Shaping a small binder for a methyl-accepting chemotaxis protein

A phenylalanine is the only aromatic residue in this site, a helical surface of a methyl-accepting chemotaxis protein from Pseudomonadota. Acidic residues lie to one side of it, while leucines, alanines and a valine run toward arginines on the other. Every structure and binding effect described here is inferred by computation, and none has been observed in an experiment.

The target sequence is: MERDVLEANRVSNEASQSMAEIRSSSEQISQIVASIDELSFQTNLLALNAAVEAARAGELGKGFAVVATEVRNLSQRCAREASQIRELINQNMDKIGEGVARVTASGTALKAAAENTGRMKQYVSDIARAANEQSLGVSQVHQAL

The starting binder, 92 residues long, is: ESFEEVDLEEVRDGLSGYSFEELADLLAFVLDIKGVIKAKGYDRDEYSGDDGEEQWALASRLIQILQELIDSYDPDDSDDDDFFKKKKKKKK

This is the structural model for those sequences.
Amino acid sequence: MERDVLEANRVSNEASQSMAEIRSSSEQISQIVASIDELSFQTNLLALNAAVEAARAGELGKGFAVVATEVRNLSQRCAREASQIRELINQNMDKIGEGVARVTASGTALKAAAENTGRMKQYVSDIARAANEQSLGVSQVHQAL
Amino acid sequence: ESFEEVDLEEVRDGLSGYSFEELADLLAFVLDIKGVIKAKGYDRDEYSGDDGEEQWALASRLIQILQELIDSYDPDDSDDDDFFKKKKKKKK
């Protein structure tokens, strides 16, 4: 019983540690997503410059103007994908918060169970000692008569 | 890169050969980028607001040129009967 509670508490602590690592990893992914959004913005600016140069080239630049539009379209797709990833990360952070709360509650309940088990063990020991004293006393009474 | 007044005239001259559809597509493209710059460059001190401000000015001037060309566009100015101009669905 006591070993089972200690093992459960150890597993609970490991789960809490894993949740903290996932939170840290999710925060790092959030930073990467912000960097991707920044790169998409810089790519949009490059596409604008390309469009200007294509315009300056007139008829010769029309093919380059198509490329500039394609680069802008790709950049906008990247920004949308980054936004979708950000939403998923926010959802993960919410789930991590719930998981931490549940693991914490479990740890509290296990600590209470461990304390109750210790008290129970003491009560059983006290009862066993009292029963032995009663048995001895009954035996002594029996022999007197 | 450099977008001085002389460069603006070169841009205008280069765009004068574009069709109405090409001009409209490019206008939509630059309007979209200008919106992106506004959303980002306004709050981006560490992003180098100078780059954002320069690109904002560039996009604004290009939009102005494109709007002028589109507003003054005359399908009859072409030597050719522009079969594709009649075929293009500008309303959609």

Each step edits the working design, the best one so far, and is judged against it.

What does L58I do in the binder's third helix? Predicted binding is about the same. Leu58 rests against the target's Leu48 and Val52, whereas isoleucine, which branches closer to the backbone, reaches only Leu48. Meanwhile, binder Tyr42 replaces Tyr47 against the target's Phe41. The rearrangement brings no clear gain, and Leu58 stays.

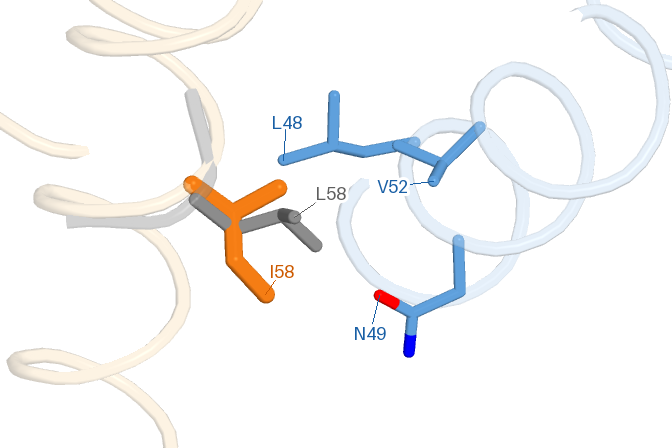
L58I near target Leu48, Asn49 and Val52, with the old side chain in gray, the new one in orange and target residues in blue. Only one of the repeated predictions is pictured each time, with dashes for its possible hydrogen bonds; a bond that most other predictions lack is treated as absent in the text.

How does the binder fare with Y18T, in the loop after its first helix? It is a far poorer predicted binder. Tyr18 lies against the target's Gly58 and Lys62, and with threonine no reliable placement of the binder emerges. A short, branched side chain probably cannot cover the surface that a flat ring does. The edit is dropped.

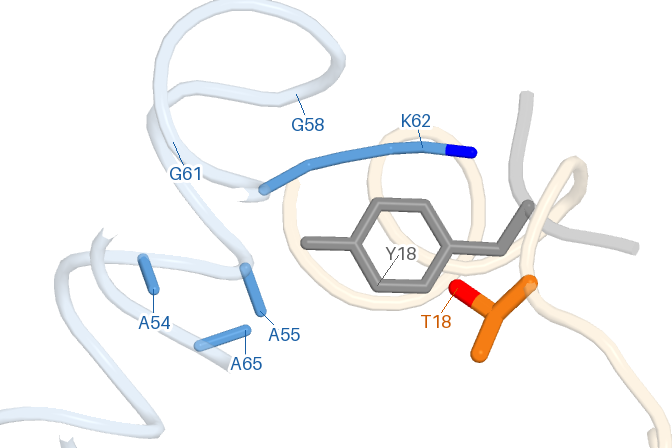
Y18T with target Ala55, Gly58 and Lys62.

What happens when Y18Q is paired with Q55Y in the third helix? Predicted binding is much weaker. The binder gives up the ring that meets target Gly58 and Lys62, along with a glutamine that touches Leu45 and Leu48 and hydrogen-bonds to Asn49. The complex becomes too uncertain to describe. Losing Tyr18 could be enough, given the previous step, but the effects cannot be separated. Neither edit is kept.

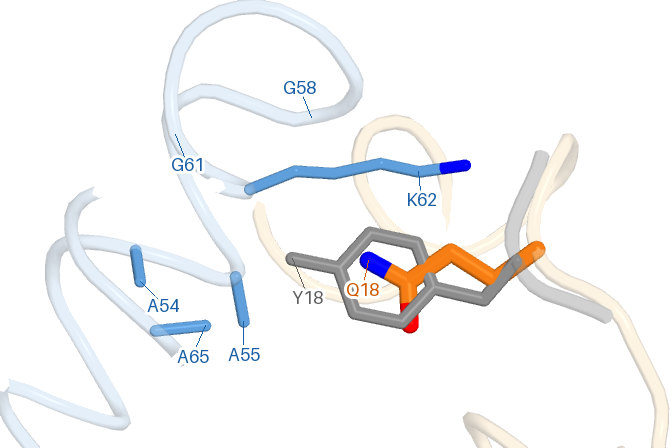
Y18Q with target Ala55, Gly58 and Lys62.

What about L26F, in the second helix? This edit is expected to help. Leu26 only grazes the target's Ala51, while phenylalanine settles against both Ala51 and Ala55. Alanines leave room on a helix surface, and the larger ring plausibly fills that room and buries more nonpolar area. Phe26 enters the working design.

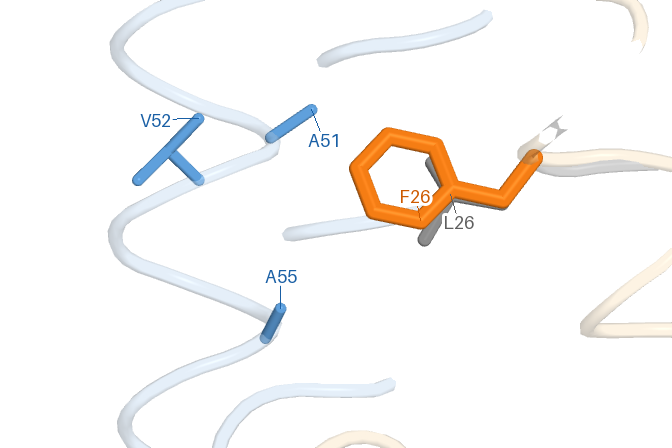
L26F with target Ala51, Val52 and Ala55.

How does L62Y play out in the third helix? Predicted binding weakens. Both leucine and tyrosine touch the target's Val52, so the ring finds no new partner. Other contacts shift: binder Phe26 gains Val52, for example, but Ile33 loses Arg72 and Ile37 loses Leu45. The extra bulk may disturb how the helices sit, though the contacts give no single cause. Leu62 remains.

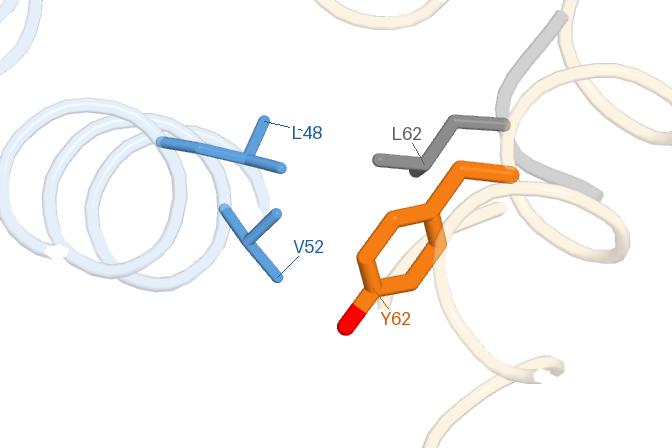
L62Y with target Leu48 and Val52.

What follows from making E22M and F29A together in the second helix? The pair is expected to hurt badly. Binder Glu22 forms a salt bridge with target Lys62, and Phe29 spreads across Ala47, Leu48, Ala51 and Arg72. Methionine removes the charge, alanine removes the ring, and no dependable binding arrangement is found. Either loss could matter, and both edits are discarded.

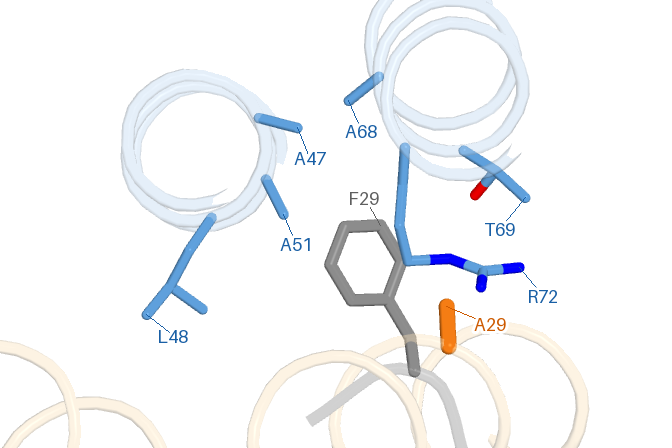
F29A with target Ala47, Leu48, Ala51 and Arg72.

What is the effect of Q55L in the third helix? The result is a poorer predicted binder. Gln55 touches the target's Leu45 and hydrogen-bonds to Asn49. Leucine preserves the first contact but has no polar group for the second, and binder Ile33 and Ile37 also lose contacts. The amide seems useful where a nonpolar patch meets a polar residue, so Gln55 is retained.

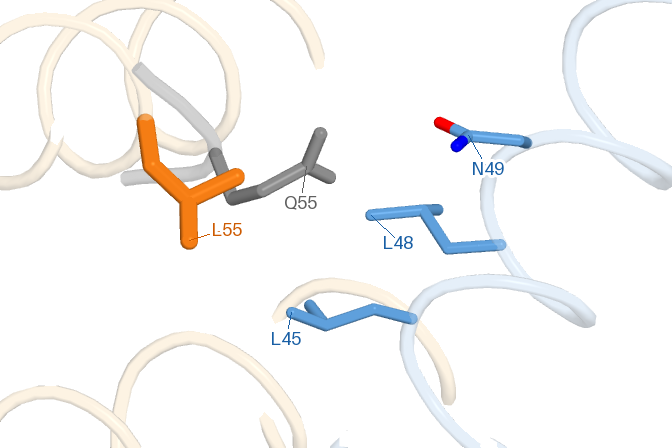
Q55L with target Leu45, Leu48 and Asn49.

Where does E10D, in the first helix, leave the design? Predicted binding is essentially unchanged. Glu10 both leans on the target's Arg56 and forms a salt bridge with it. Aspartate, one carbon shorter, keeps only the bridge, which suggests that charge counts for more here than length. The working design keeps Glu10.

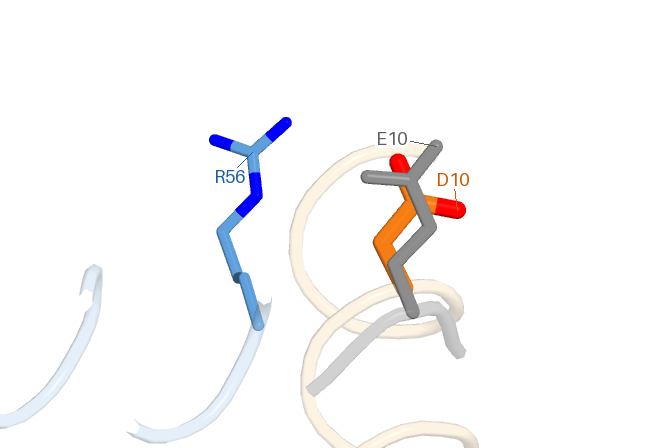
E10D with target Arg56.

How do E22R and K40V, toward opposite ends of the second helix, affect the design? Together they make a much poorer predicted binder, with no trustworthy placement on the target. Arginine puts a positive charge where Glu22 pairs with target Lys62. Valine removes Lys40's salt bridge to target Asp37, and the long chain that lies against Phe41. Both edits undo a charge pairing, so neither can be singled out, and neither is carried forward.

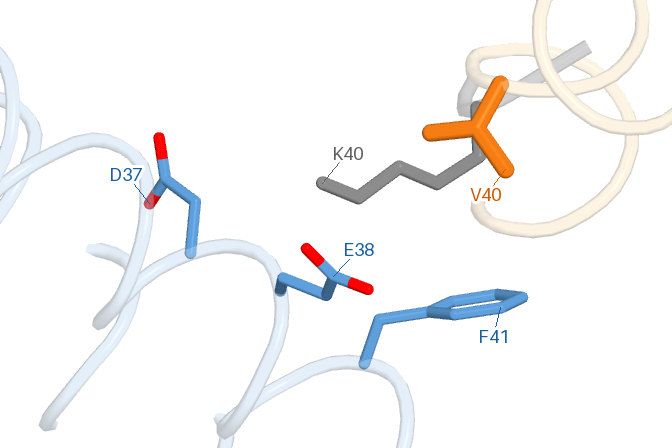
K40V with target Asp37, Glu38 and Phe41.

And F26E together with K40S? Predicted binding is far weaker, and the binder's position is again unresolved. Glutamate replaces the ring covering target Ala51 and Ala55, which offer nothing to balance a charge. Serine is uncharged and probably too short to stand in for lysine at Asp37 and Phe41. The share due to each edit is unknown, and both are set aside.

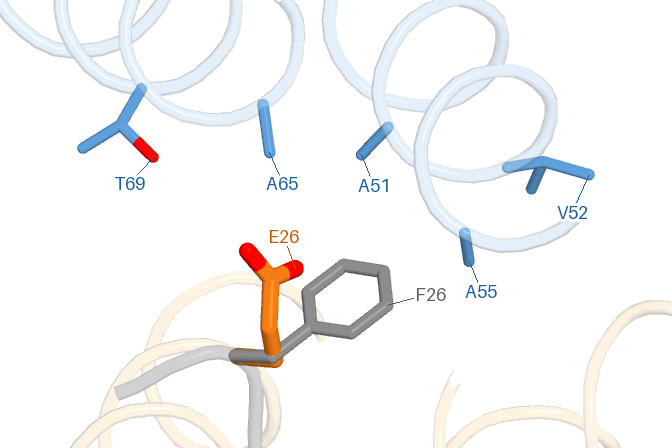
F26E with target Ala51, Val52 and Ala55.

What does V11L bring to the first helix? It is expected to hurt. Val11 touches the target's Arg56, and leucine keeps that contact while adding Val52 and Ala55. The contacts do not explain this outcome, a reminder that touching more of the target need not mean fitting it better. Val11 stays.

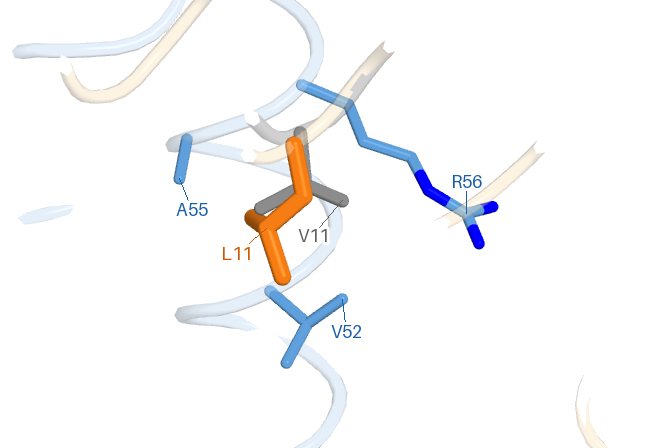
V11L with target Val52, Ala55 and Arg56.

How does the same helix respond to L15G? The variant is a far poorer predicted binder. Leu15 sits against the target's Ala55, and with glycine the model cannot place the binder with confidence. Glycine has no side chain to pack and tends to loosen helices, so the cost may involve both the contact and the binder's fold. Leu15 is kept.

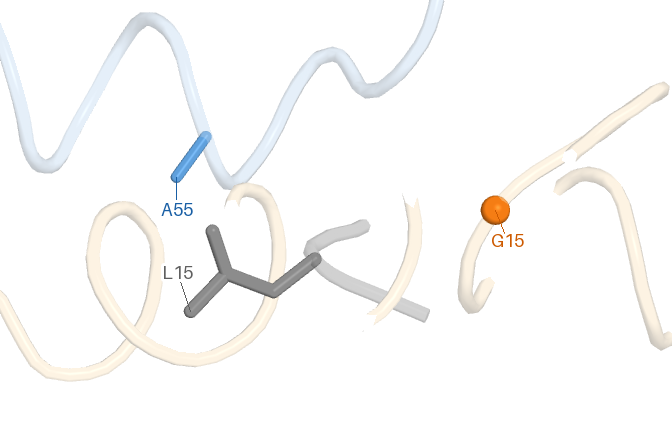
L15G near target Ala55, with the variant laid onto the earlier design's pose.

What comes of V11P combined with the loop edit Y47F? Predicted binding is much weaker. Proline still touches target Arg56, as valine does, and Phe47 meets target Phe41, whereas Tyr47 has no lasting contact in the working design. These contacts do not account for the decline. Proline lacks the backbone hydrogen that a helix relies on and may distort this one, but the pairing leaves that unproven. Both edits are dropped.

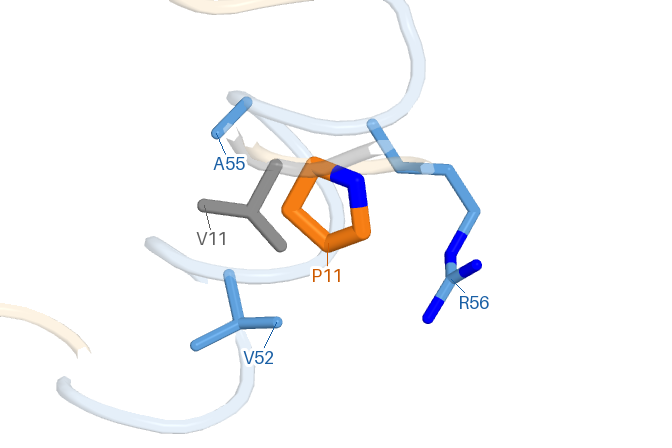
V11P with target Val52, Ala55 and Arg56.

What do V36Q and K40R do in the second helix? They give a better predicted binder. Gln36 touches the target's Phe41, as valine does. Arg40 keeps lysine's contact with Phe41 and its salt bridge to Asp37, and adds a bridge to Glu38. Its broad, charged tip plausibly suits the neighboring acids, although the gain belongs to the edits jointly. Elsewhere, binder Asp25 takes over from Asp32 in pairing with target Arg72, Phe26 reaches Leu48, and Tyr18 reaches Ala55. Both edits join the working design.

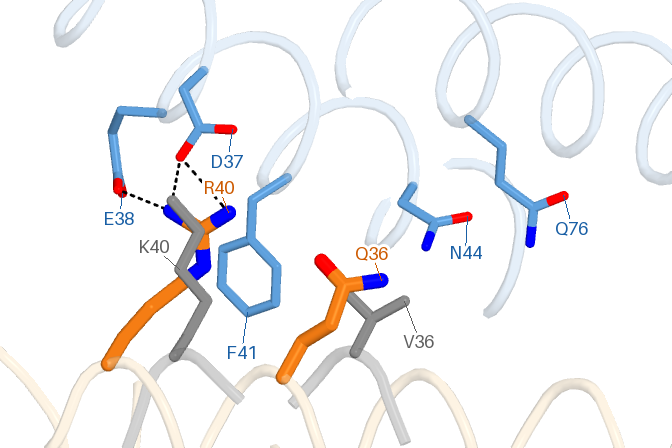
K40R and V36Q with target Asp37, Glu38, Phe41 and Asn44.

What about D80N, in a loop near the binder's tail? It makes no appreciable difference to predicted binding. Neither aspartate nor asparagine holds a contact with the target, so removing this charge probably leaves the interface much as it is. Asp80 remains.

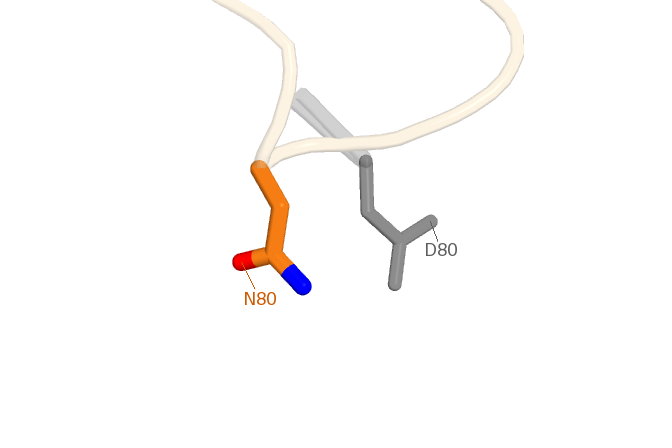
D80N with the old binder laid onto the new pose and no target residue close enough to draw.

What does F29E do in the middle of the second helix? It is expected to hurt. Phe29 covers the target's Ala47, Leu48 and Arg72. Glutamate still touches Arg72 and makes a hydrogen bond with it involving the backbone, but leaves the nonpolar residues behind. Binder Phe26 also loses Leu48 and Val52, and Asp32 replaces Asp25 as Arg72's salt-bridge partner. New polar contacts apparently do not repay the lost packing, and the edit is not adopted.

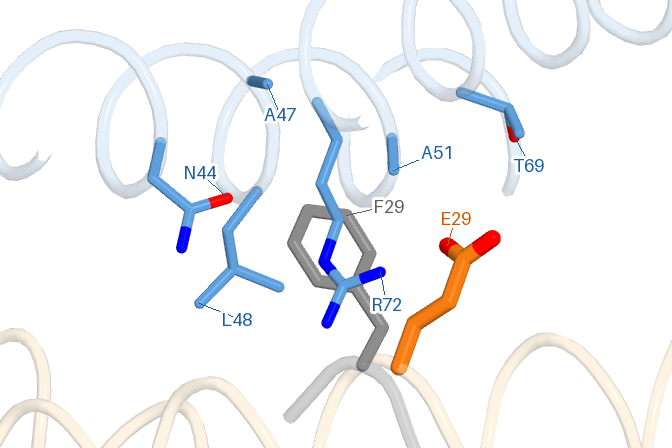
F29E with target Ala47, Leu48 and Arg72.

How does F26D fare a turn away? Predicted binding is far weaker. In the working design, Phe26 lies against target Leu48, Ala51 and Val52. Aspartate loses all of these and merely brushes Arg72. This edit comes alone, so it supports what F26E could only suggest: the patch seems to call for a large nonpolar group. Phe26 stays.

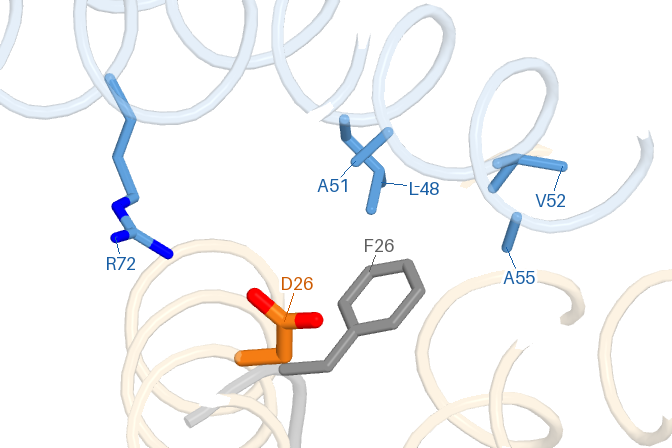
F26D with target Leu48, Ala51, Val52 and Arg72.

What is the outcome of F29W? Predicted binding is stronger. Tryptophan keeps phenylalanine's contacts with target Ala47, Leu48 and Arg72, extends to Ala51 and Ala68, and hydrogen-bonds to Asn44. Its wider ring system carries an NH group, which likely suits a nonpolar patch with a polar rim. Binder Val30 also gains Leu48 and Tyr42 forms a hydrogen bond with Glu38, while Asp32 loses its bond to Gln76. Trp29 is kept.

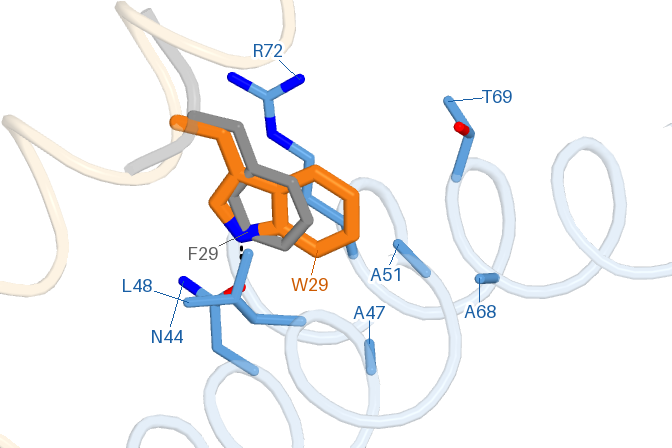
F29W with target Asn44, Ala47, Leu48, Ala51, Ala68 and Arg72.

The best design overall carries L26F, F29W, V36Q and K40R. It is a far better predicted binder than the starting design, and its interface is modelled with confidence.

Its sequence is: ESFEEVDLEEVRDGLSGYSFEELADFLAWVLDIKGQIKARGYDRDEYSGDDGEEQWALASRLIQILQELIDSYDPDDSDDDDFFKKKKKKKK

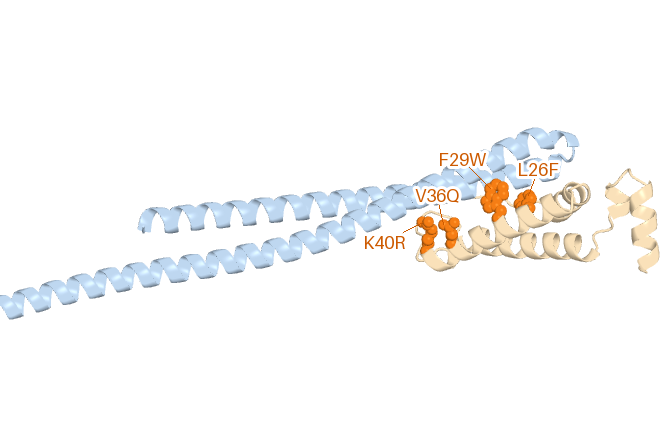
The final complex, with the target in pale blue, the binder in pale orange and side chains that differ from the start as orange spheres.

So what does this target want from a binder? The predictions favor large aromatic side chains over its central nonpolar surface: phenylalanine at binder position 26 against Leu48, Ala51 and Val52, and tryptophan at 29, spanning Asn44 to Arg72. Binder Val30 and Ile33 add packing around the target's Leu48, though neither is varied here.

At the edges, the predictions favor complementary charges. Binder Arg40, introduced together with Gln36, pairs with target Asp37 and Glu38, and both binder residues lean on Phe41, as does Tyr42. Either acid serves at binder position 10 opposite Arg56, and Asp25 pairs with Arg72. The predictions also favor keeping binder Leu15 and Tyr18 beside target Ala55, and Gln55 beside Leu45.

The edits to avoid, on the same computed evidence, are acids at binder positions 26 and 29, glycine at 15, threonine at 18 and leucine at 55. Extra bulk needs the right place: it is expected to help at 26 and 29, but to hurt as leucine at 11 or tyrosine at 62.